User: The target is a tail assembly chaperone from Micrococcaceae: MPVSKSRKGGRSTKKQYSFVKFEFEGFNDPFELPSFEQMPIGIIEAMEKGNISKIVGWLDSAGVDKSTLDDFRELSQEEVMPFTEAWGNGQPVGLGNSES

The starting nanobody, numbered sequentially along its chain: QVQLVESGGGSVQAGGSLRLSCAASGSISNIFFVGWYRQAPGKQRELVAAIIGPNRIVYADFVKGRFTISRDNAKNTVYLQMNSLKPEDTAVYYCKAVELDLSGGSKAYFYWGQGTQVTVSS

A model of the two together, with the target as the first chain:
């Protein structure tokens, strides 16, 4: 009986995301989140299934800071779509060689 | 409550085109996920295309560039333009929406339309 190879699984190095920055009414600080267009397929499936903890877990693993995640968790039902619109139109934040 | 109503289905010969509409009544303007699904007789419902947020679009592999999903926010309507239709595209097409509430206890809400029949004859 053939046995499948043992797999480590996962990526060999941590994936880096391009971040965007945007303000959203009702919050003191701007949001900095990974680019909406870089969302992995598995997170799109989570959204389709309403798996909020997996969505938040992805943002955490992508490097979103704790206070930003806390603000994200405050979004009410009527805020989610306007928020995703702001997110999709956010201003790129440089990766790597950017000068600030 | 949100109600989704599909329209635009019908019969067409192979190679033809149809445009499906999914119109929302109620507060769908806050819906972050809208997708088209299809179900042929005896098969499981399968994703065809979806829009996530303002502009993230995904398509099932079988679409192969033949279908285009789009949204008209002013009309609160999502469209599926179906070109180069094949007999295997024959199915009932459904619209699905997902709302999230991240506050408090966190909740997800799911809405389905009644479906619209697409029949493609050879």
């Amino acid at each position: 009986m053939p046995v499948s190879k043992s797999r480590k699984g996962g990526r060999s190095t941590k994936k880096q995301y391009s971040f965007v920055k945007f303000e959203f009414e009702g919050f003191n600080d701007p949001f900095e989140l990974p680019s909406f267009e870089q969302m992995p397929i598995g997170i799109i499936e989570a959204m389709e299934k309403g798996n909020i903890s997996k969505i938040v877990g992805w943002l955490d693993s992508a490097g979103v800071d704790k206070s930003t995640l806390d603000d994200f968790r405050e979004l009410s039902q009527e805020e989610v779509m306007p928020f995703t619109e702001a997110w999709g139109n956010g201003q790129p934040v440089g990766l790597g060689n950017s000068e600030s | 409550q949100v109600q989704l109503v599909e329209s635009g289905g019908g019969s067409v010969q192979a190679g033809g085109s149809l445009r499906l509409s999914c119109a929302a009544s109620g507060s769908i303007s806050n819906i972050f996920f809208v997708g088209w699904y299809r179900q042929a007789p005896g098969k499981q419902r399968e994703l065809v295309a979806a829009i996530i947020g303002p502009n993230r679009i995904v398509y099932a592999d079988f679409v192969k560039g033949r279908f285009t999903i789009s949204r008209d926010n002013a009309k609160n309507t999502v469209y599926l333009q179906m070109n180069s239709l094949k007999p295997e595209d024959t199915a009932v097409y459904y619209c699905k929406a997902v709302e999230l509430d991240l506050s408090g206890g966190s909740k997800a809400y799911f809405y389905w339309g009644q479906g619209t029949q697409v029949t493609v004859s050879s």

Reply: All structures and binding outcomes here are computed, not measured.

User: Is the effect of P54L on affinity positive, negative or null?

Reply: Strongly negative, by prediction. The binder's P54, in CDR2, rests against target T84 and E85, and with leucine the complex cannot be modelled reliably. The longer side chain may not fit against this helix. The starting design remains the reference, the best so far.

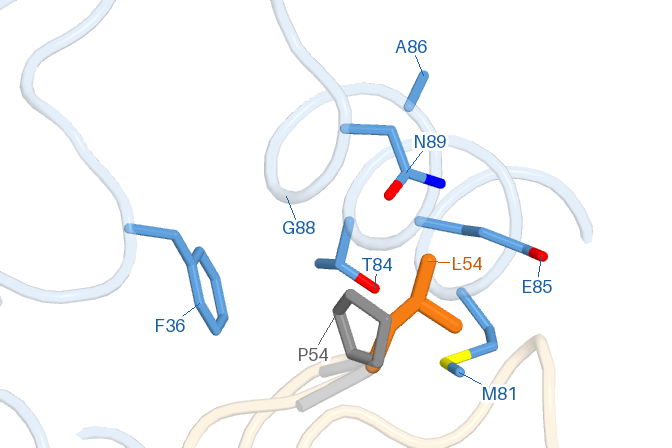
P54L overlaid on the reference pose near target T84 and E85, with the old side chain gray, the new one orange and target residues blue. Here and below, any dashes link polar atoms that lie close in one sampled model; the discussion ignores those that don't recur across predictions.

User: Summarise the binding consequence of L102F.

Reply: Binding is predicted to be enhanced. In CDR3, L102 sits among target I52, F72, R73, L75 and V80 and makes a backbone hydrogen bond with L75. Phenylalanine keeps all this and also reaches target I55, so it probably fills this largely hydrophobic pocket better. The mutant becomes the reference.

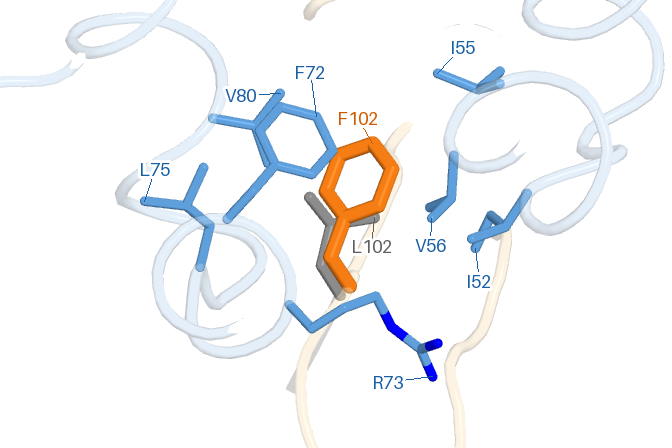
L102F among target I52, I55, F72, R73, L75 and V80.

User: How does F110L alter recognition of the target?

Reply: Predicted recognition worsens sharply. F110 in CDR3 lies against target K49 and G50, whereas leucine reaches only K49, and other CDR3 contacts with R73, E74 and Q77 weaken. A flat ring over the glycine may help seat the whole loop. F110 stays.

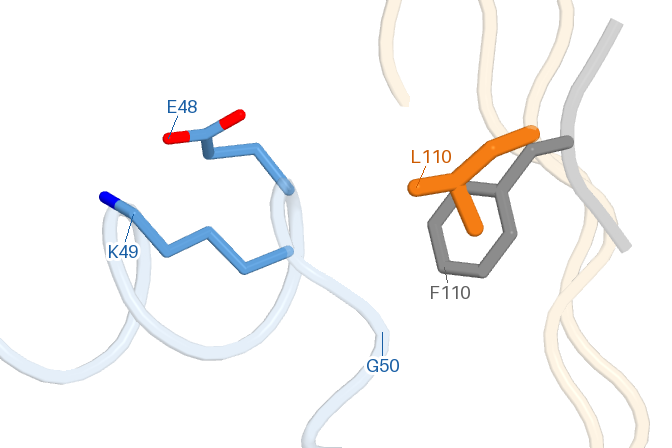
F110L beside target E48, K49 and G50.

User: What happens to binding with P54V?

Reply: It is expected to stay about the same. Valine keeps the contact with target E85 but loses T84. Since leucine fares so much worse, compactness seems to matter more here than the proline ring itself. The reference keeps P54.

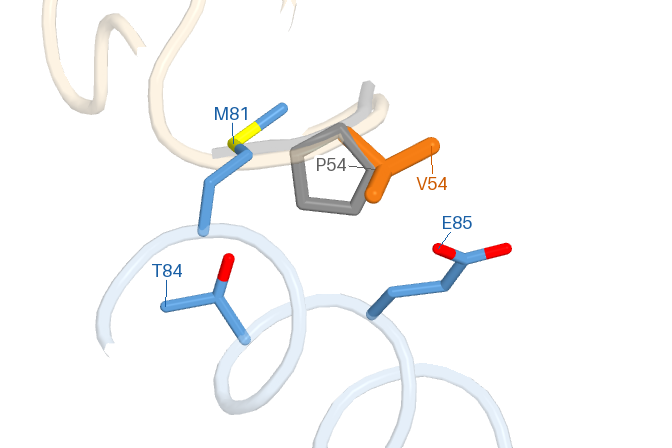
P54V beside target M81, T84 and E85.

User: Can I order D101N without worrying about losing binding?

Reply: No, predicted binding drops steeply. D101 in CDR3 lies against target S76 and Q77, and the mutant has no dependable modelled complex. Asparagine is nearly the same size, which suggests that the charge or hydrogen-bond acceptors of aspartate matter. D101 stays.

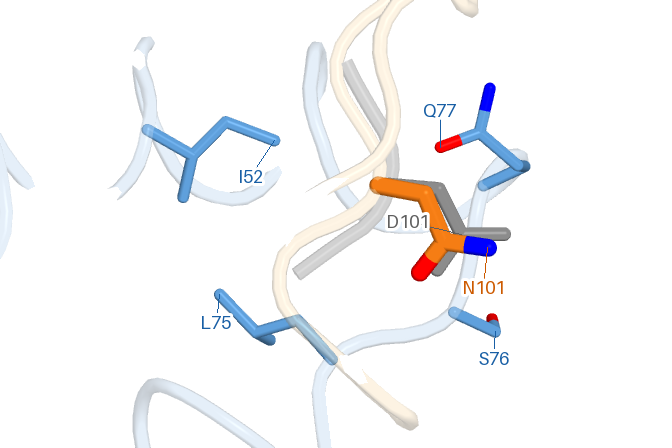
D101N near target L75, S76 and Q77.

User: Gain, loss or no change from L100F/F102L?

Reply: A large predicted loss. In CDR3, L100 only skims target M47, G50, I52 and I55, and F100 engages them properly, but L102 gives up I55 and V80. Moving the ring along the loop apparently does not replace having it in the pocket, though the cost of L100F itself is unknown. Neither mutation is kept.

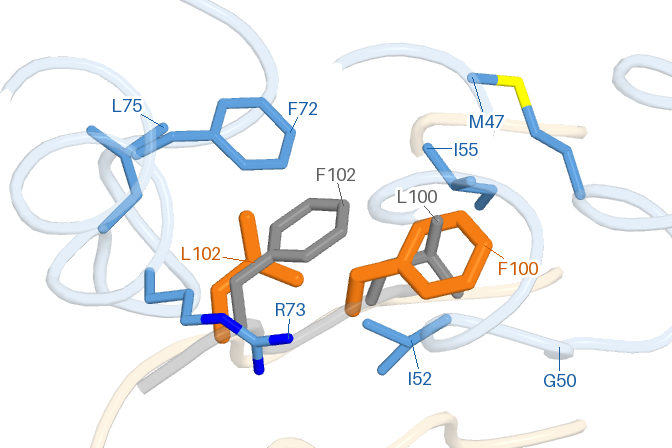
L100F/F102L among target M47, G50, I52, I55, F72 and L75.

User: Is the effect of F102S positive, negative or null?

Reply: Predicted to be strongly negative, with no credible binding mode. Small, polar serine would leave the space between target I52, I55, F72, L75 and V80 mostly empty, probably removing a central anchor. F102 stays.

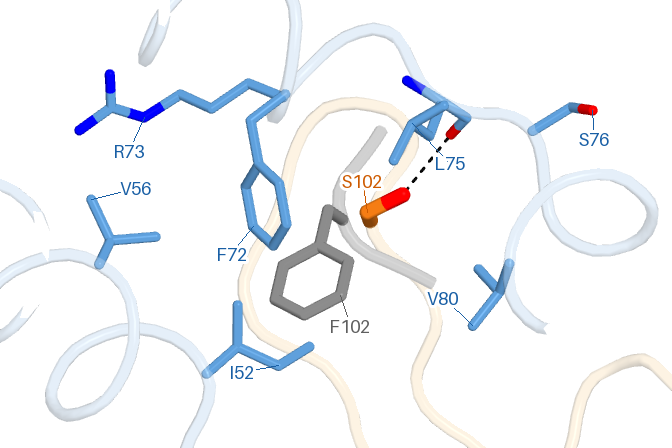
F102S among target I52, F72, R73, L75 and V80.

User: Summarise the binding consequence of D101Q.

Reply: Predicted binding is much reduced, and the placement on the target becomes uncertain. Both amides, short and long, now fail to stand in for aspartate beside target S76 and Q77. The carboxylate may suit the exposed backbone NH groups at the start of that helix. The reference is unchanged.

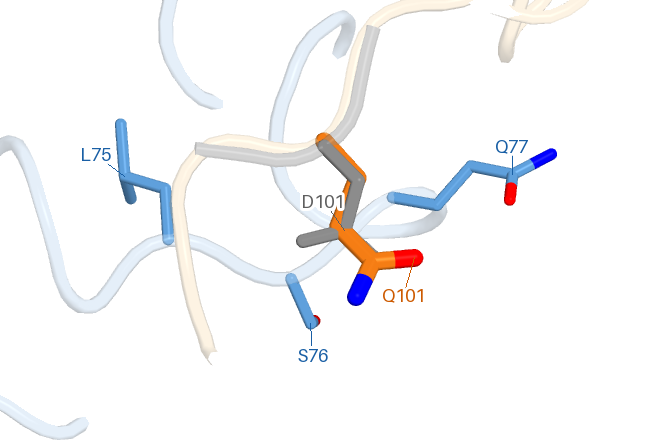
D101Q near target L75, S76 and Q77.

User: How does F32L alter recognition?

Reply: Recognition improves in the prediction. Both side chains at this CDR1 position contact target M47 and V80, and binder R56 regains contact with target E37. Leucine may fit this hydrophobic patch more comfortably than a rigid ring, though the contacts say little about why. F32L joins the reference.

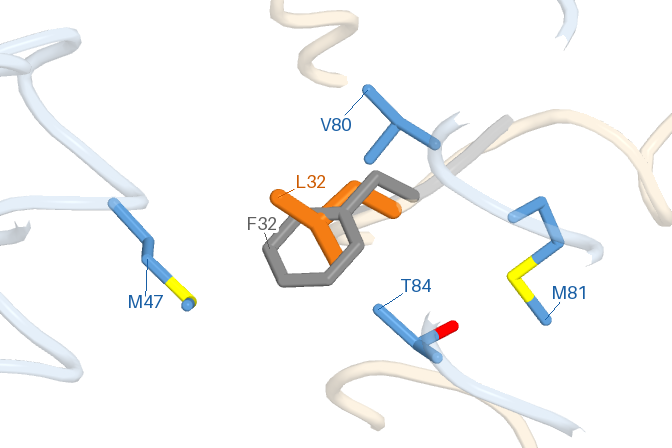
F32L beside target M47, V80, M81 and T84.

User: What happens to binding with I31F/K107T?

Reply: It is predicted to go up. Position 31 in CDR1 only grazes target M81, and position 107 in CDR3 only grazes target I52, both before and after. The contacts do not explain the gain, and neither mutation can be credited separately. Both enter the reference.

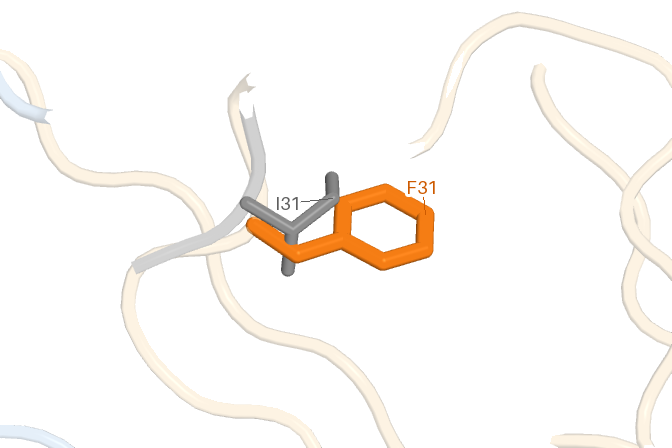
I31F, with no target residue close enough to be drawn.

User: Can I order I52N/R56M without worrying about losing binding?

Reply: No, a large drop is predicted. In CDR2, the binder's I52 contacts target F36 and I44, while R56 hydrogen-bonds to the backbone of target F36, E37 and M39. Asparagine trades F36 for M47 and puts a polar group on a hydrophobic surface. Methionine touches the same residues as arginine but loses the hydrogen bonds. Either could be responsible, and neither is kept.

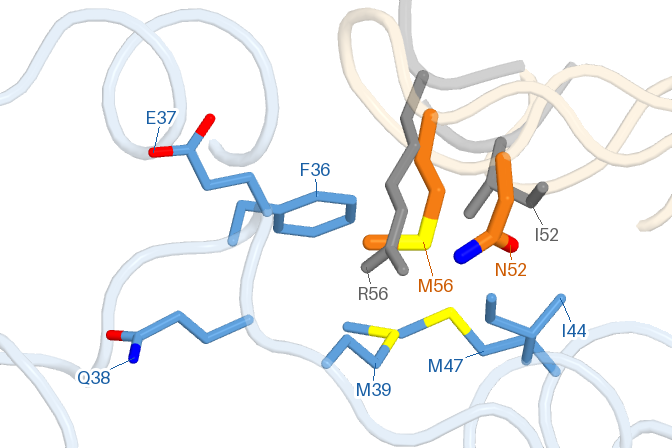
I52N/R56M beside target F36, E37, M39, I44 and M47.

User: Gain, loss or no change from L32S/F102L?

Reply: A large loss in predicted binding. Serine hardly reaches target M47 and V80, which L32 covers, and L102 again lets go of target I55. Hydrogen bonds from binder R56 to target E37 and from binder D101 to target Q77 also disappear. Shrinking both hydrophobic side chains plausibly loosens the interface, so the reference stands.

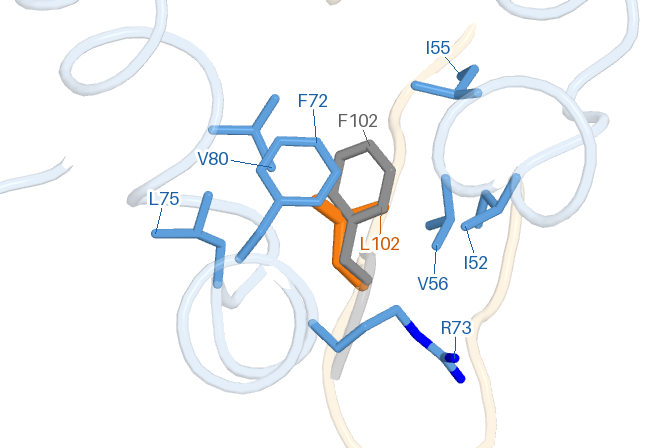
F102L among target I52, I55, F72, L75 and V80.

User: Is the effect of V58W/Y109N positive, negative or null?

Reply: Negative, by prediction. V58 in CDR2 brushes target I41 and I44, and tryptophan finds no lasting contact despite its size. Y109 in CDR3 rests against target Q77, which asparagine scarcely reaches. Losing that aromatic surface may be the cost, but the two effects cannot be separated. Both mutations are dropped.

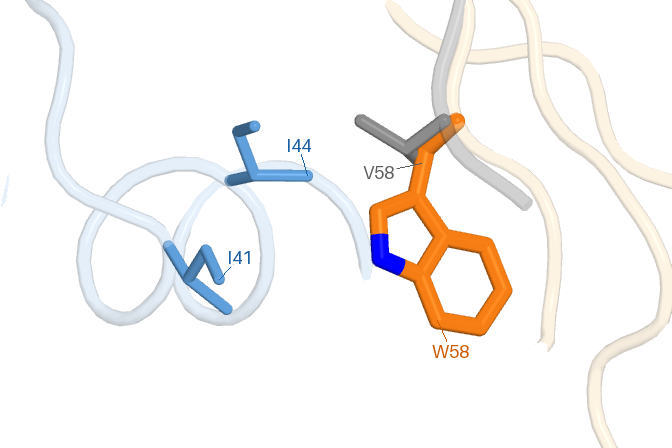
V58W near target I41 and I44.

User: Summarise the binding consequence of Y109W.

Reply: Predicted binding is essentially unaltered. Tryptophan lies against target Q77 as tyrosine does, suggesting that either ring serves and the extra size adds little. The reference keeps Y109.

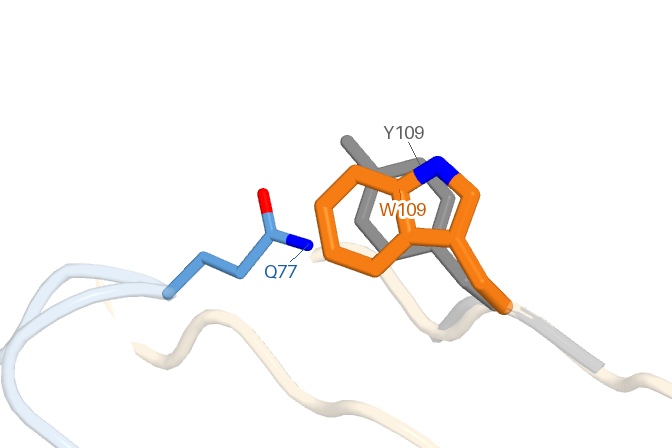
Y109W beside target Q77.

User: How does F33W/L100M alter recognition?

Reply: Predicted recognition worsens. W33 in CDR1 adds target M47 to the E48 contact of F33, and M100 spreads from target I52 to M47, G50 and I55. However, binder K96 loses its salt bridge with target E48, V98 loses contact with it, and D101 loses its hydrogen bond to target Q77. The added bulk may displace interactions worth more than the new ones. Neither mutation is kept.

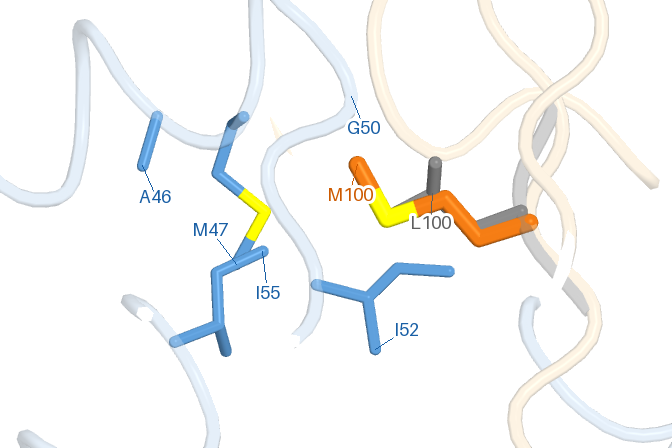
L100M beside target M47, G50, I52 and I55.

User: What happens to binding with F102Q?

Reply: It is predicted to fall sharply, leaving no trustworthy model of the complex. Glutamine is longer than serine but would bring a polar amide among target I52, L75 and V80. The pocket appears to need hydrophobic character as well as bulk. F102 stays.

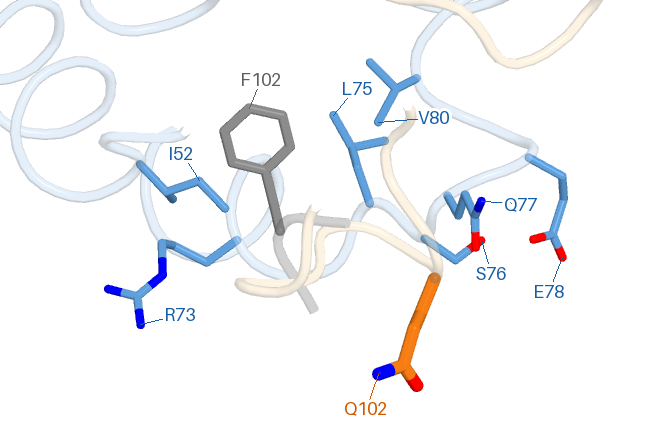
F102Q overlaid on the reference pose near target I52, R73, L75 and V80.

User: Can I order S106G/Y109W without worrying about losing binding?

Reply: Yes, as far as the predictions go, binding should improve. In CDR3, G106 only brushes target I52, which serine contacts more fully, and W109 stays against target Q77. Y109W alone is neutral on this same reference, which points to S106G, at least alongside tryptophan. Glycine may ease the loop's turn, but no new contact explains the gain. Both mutations are kept.

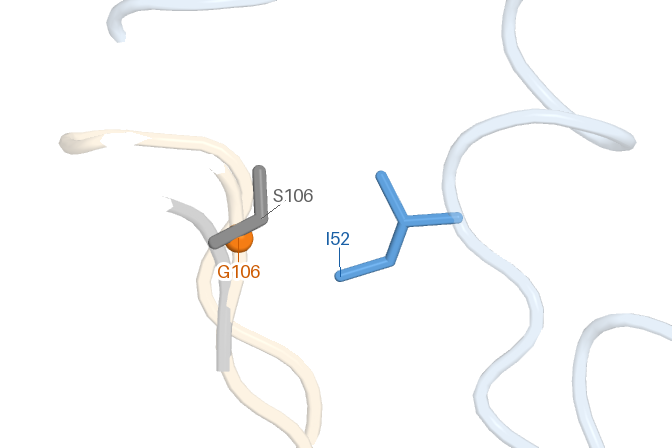
S106G near target I52.

User: Which design is best overall, and what does this target want from a binder?

Reply: The best carries I31F/F32L/L102F/S106G/K107T/Y109W. It has a confidently modelled interface and is predicted to bind far better than the start.

Its sequence: QVQLVESGGGSVQAGGSLRLSCAASGSISNFLFVGWYRQAPGKQRELVAAIIGPNRIVYADFVKGRFTISRDNAKNTVYLQMNSLKPEDTAVYYCKAVELDFSGGGTAWFYWGQGTQVTVSS

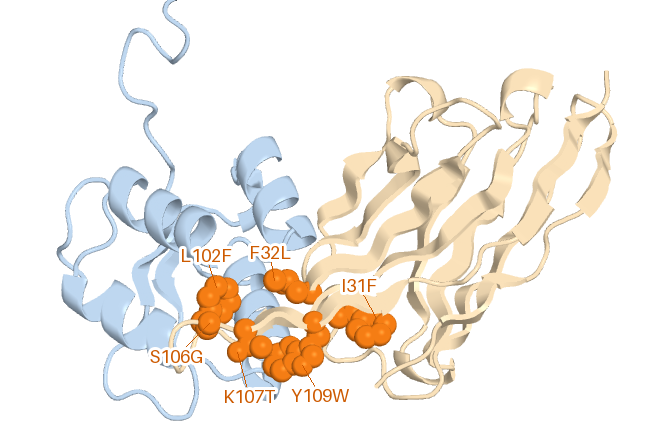
The final complex, with the target pale blue, the binder pale orange and side chains that differ from the start as orange spheres.

Above all, the predictions favor a large hydrophobic side chain at binder position 102, in the pocket formed by target I52, I55, F72, L75 and V80. Phenylalanine beats leucine there. They also favor aspartate at 101 beside target S76 and Q77, phenylalanine at 110 over target K49 and G50, leucine at 32 against target M47 and V80, and a compact proline or valine at 54.

Evidence from paired mutations is less direct. It supports keeping binder I52 and R56 against the target's F36 to I44 stretch, an aromatic ring at 109, and the salt bridge from binder K96 to target E48. F31, T107 and G106 come with predicted gains despite making little contact.

The predictions argue against polar residues at 102, amides at 101, leucine at 54 or 110, and added bulk at 33 and 100 together, where new contacts come at the expense of those with target E48 and Q77.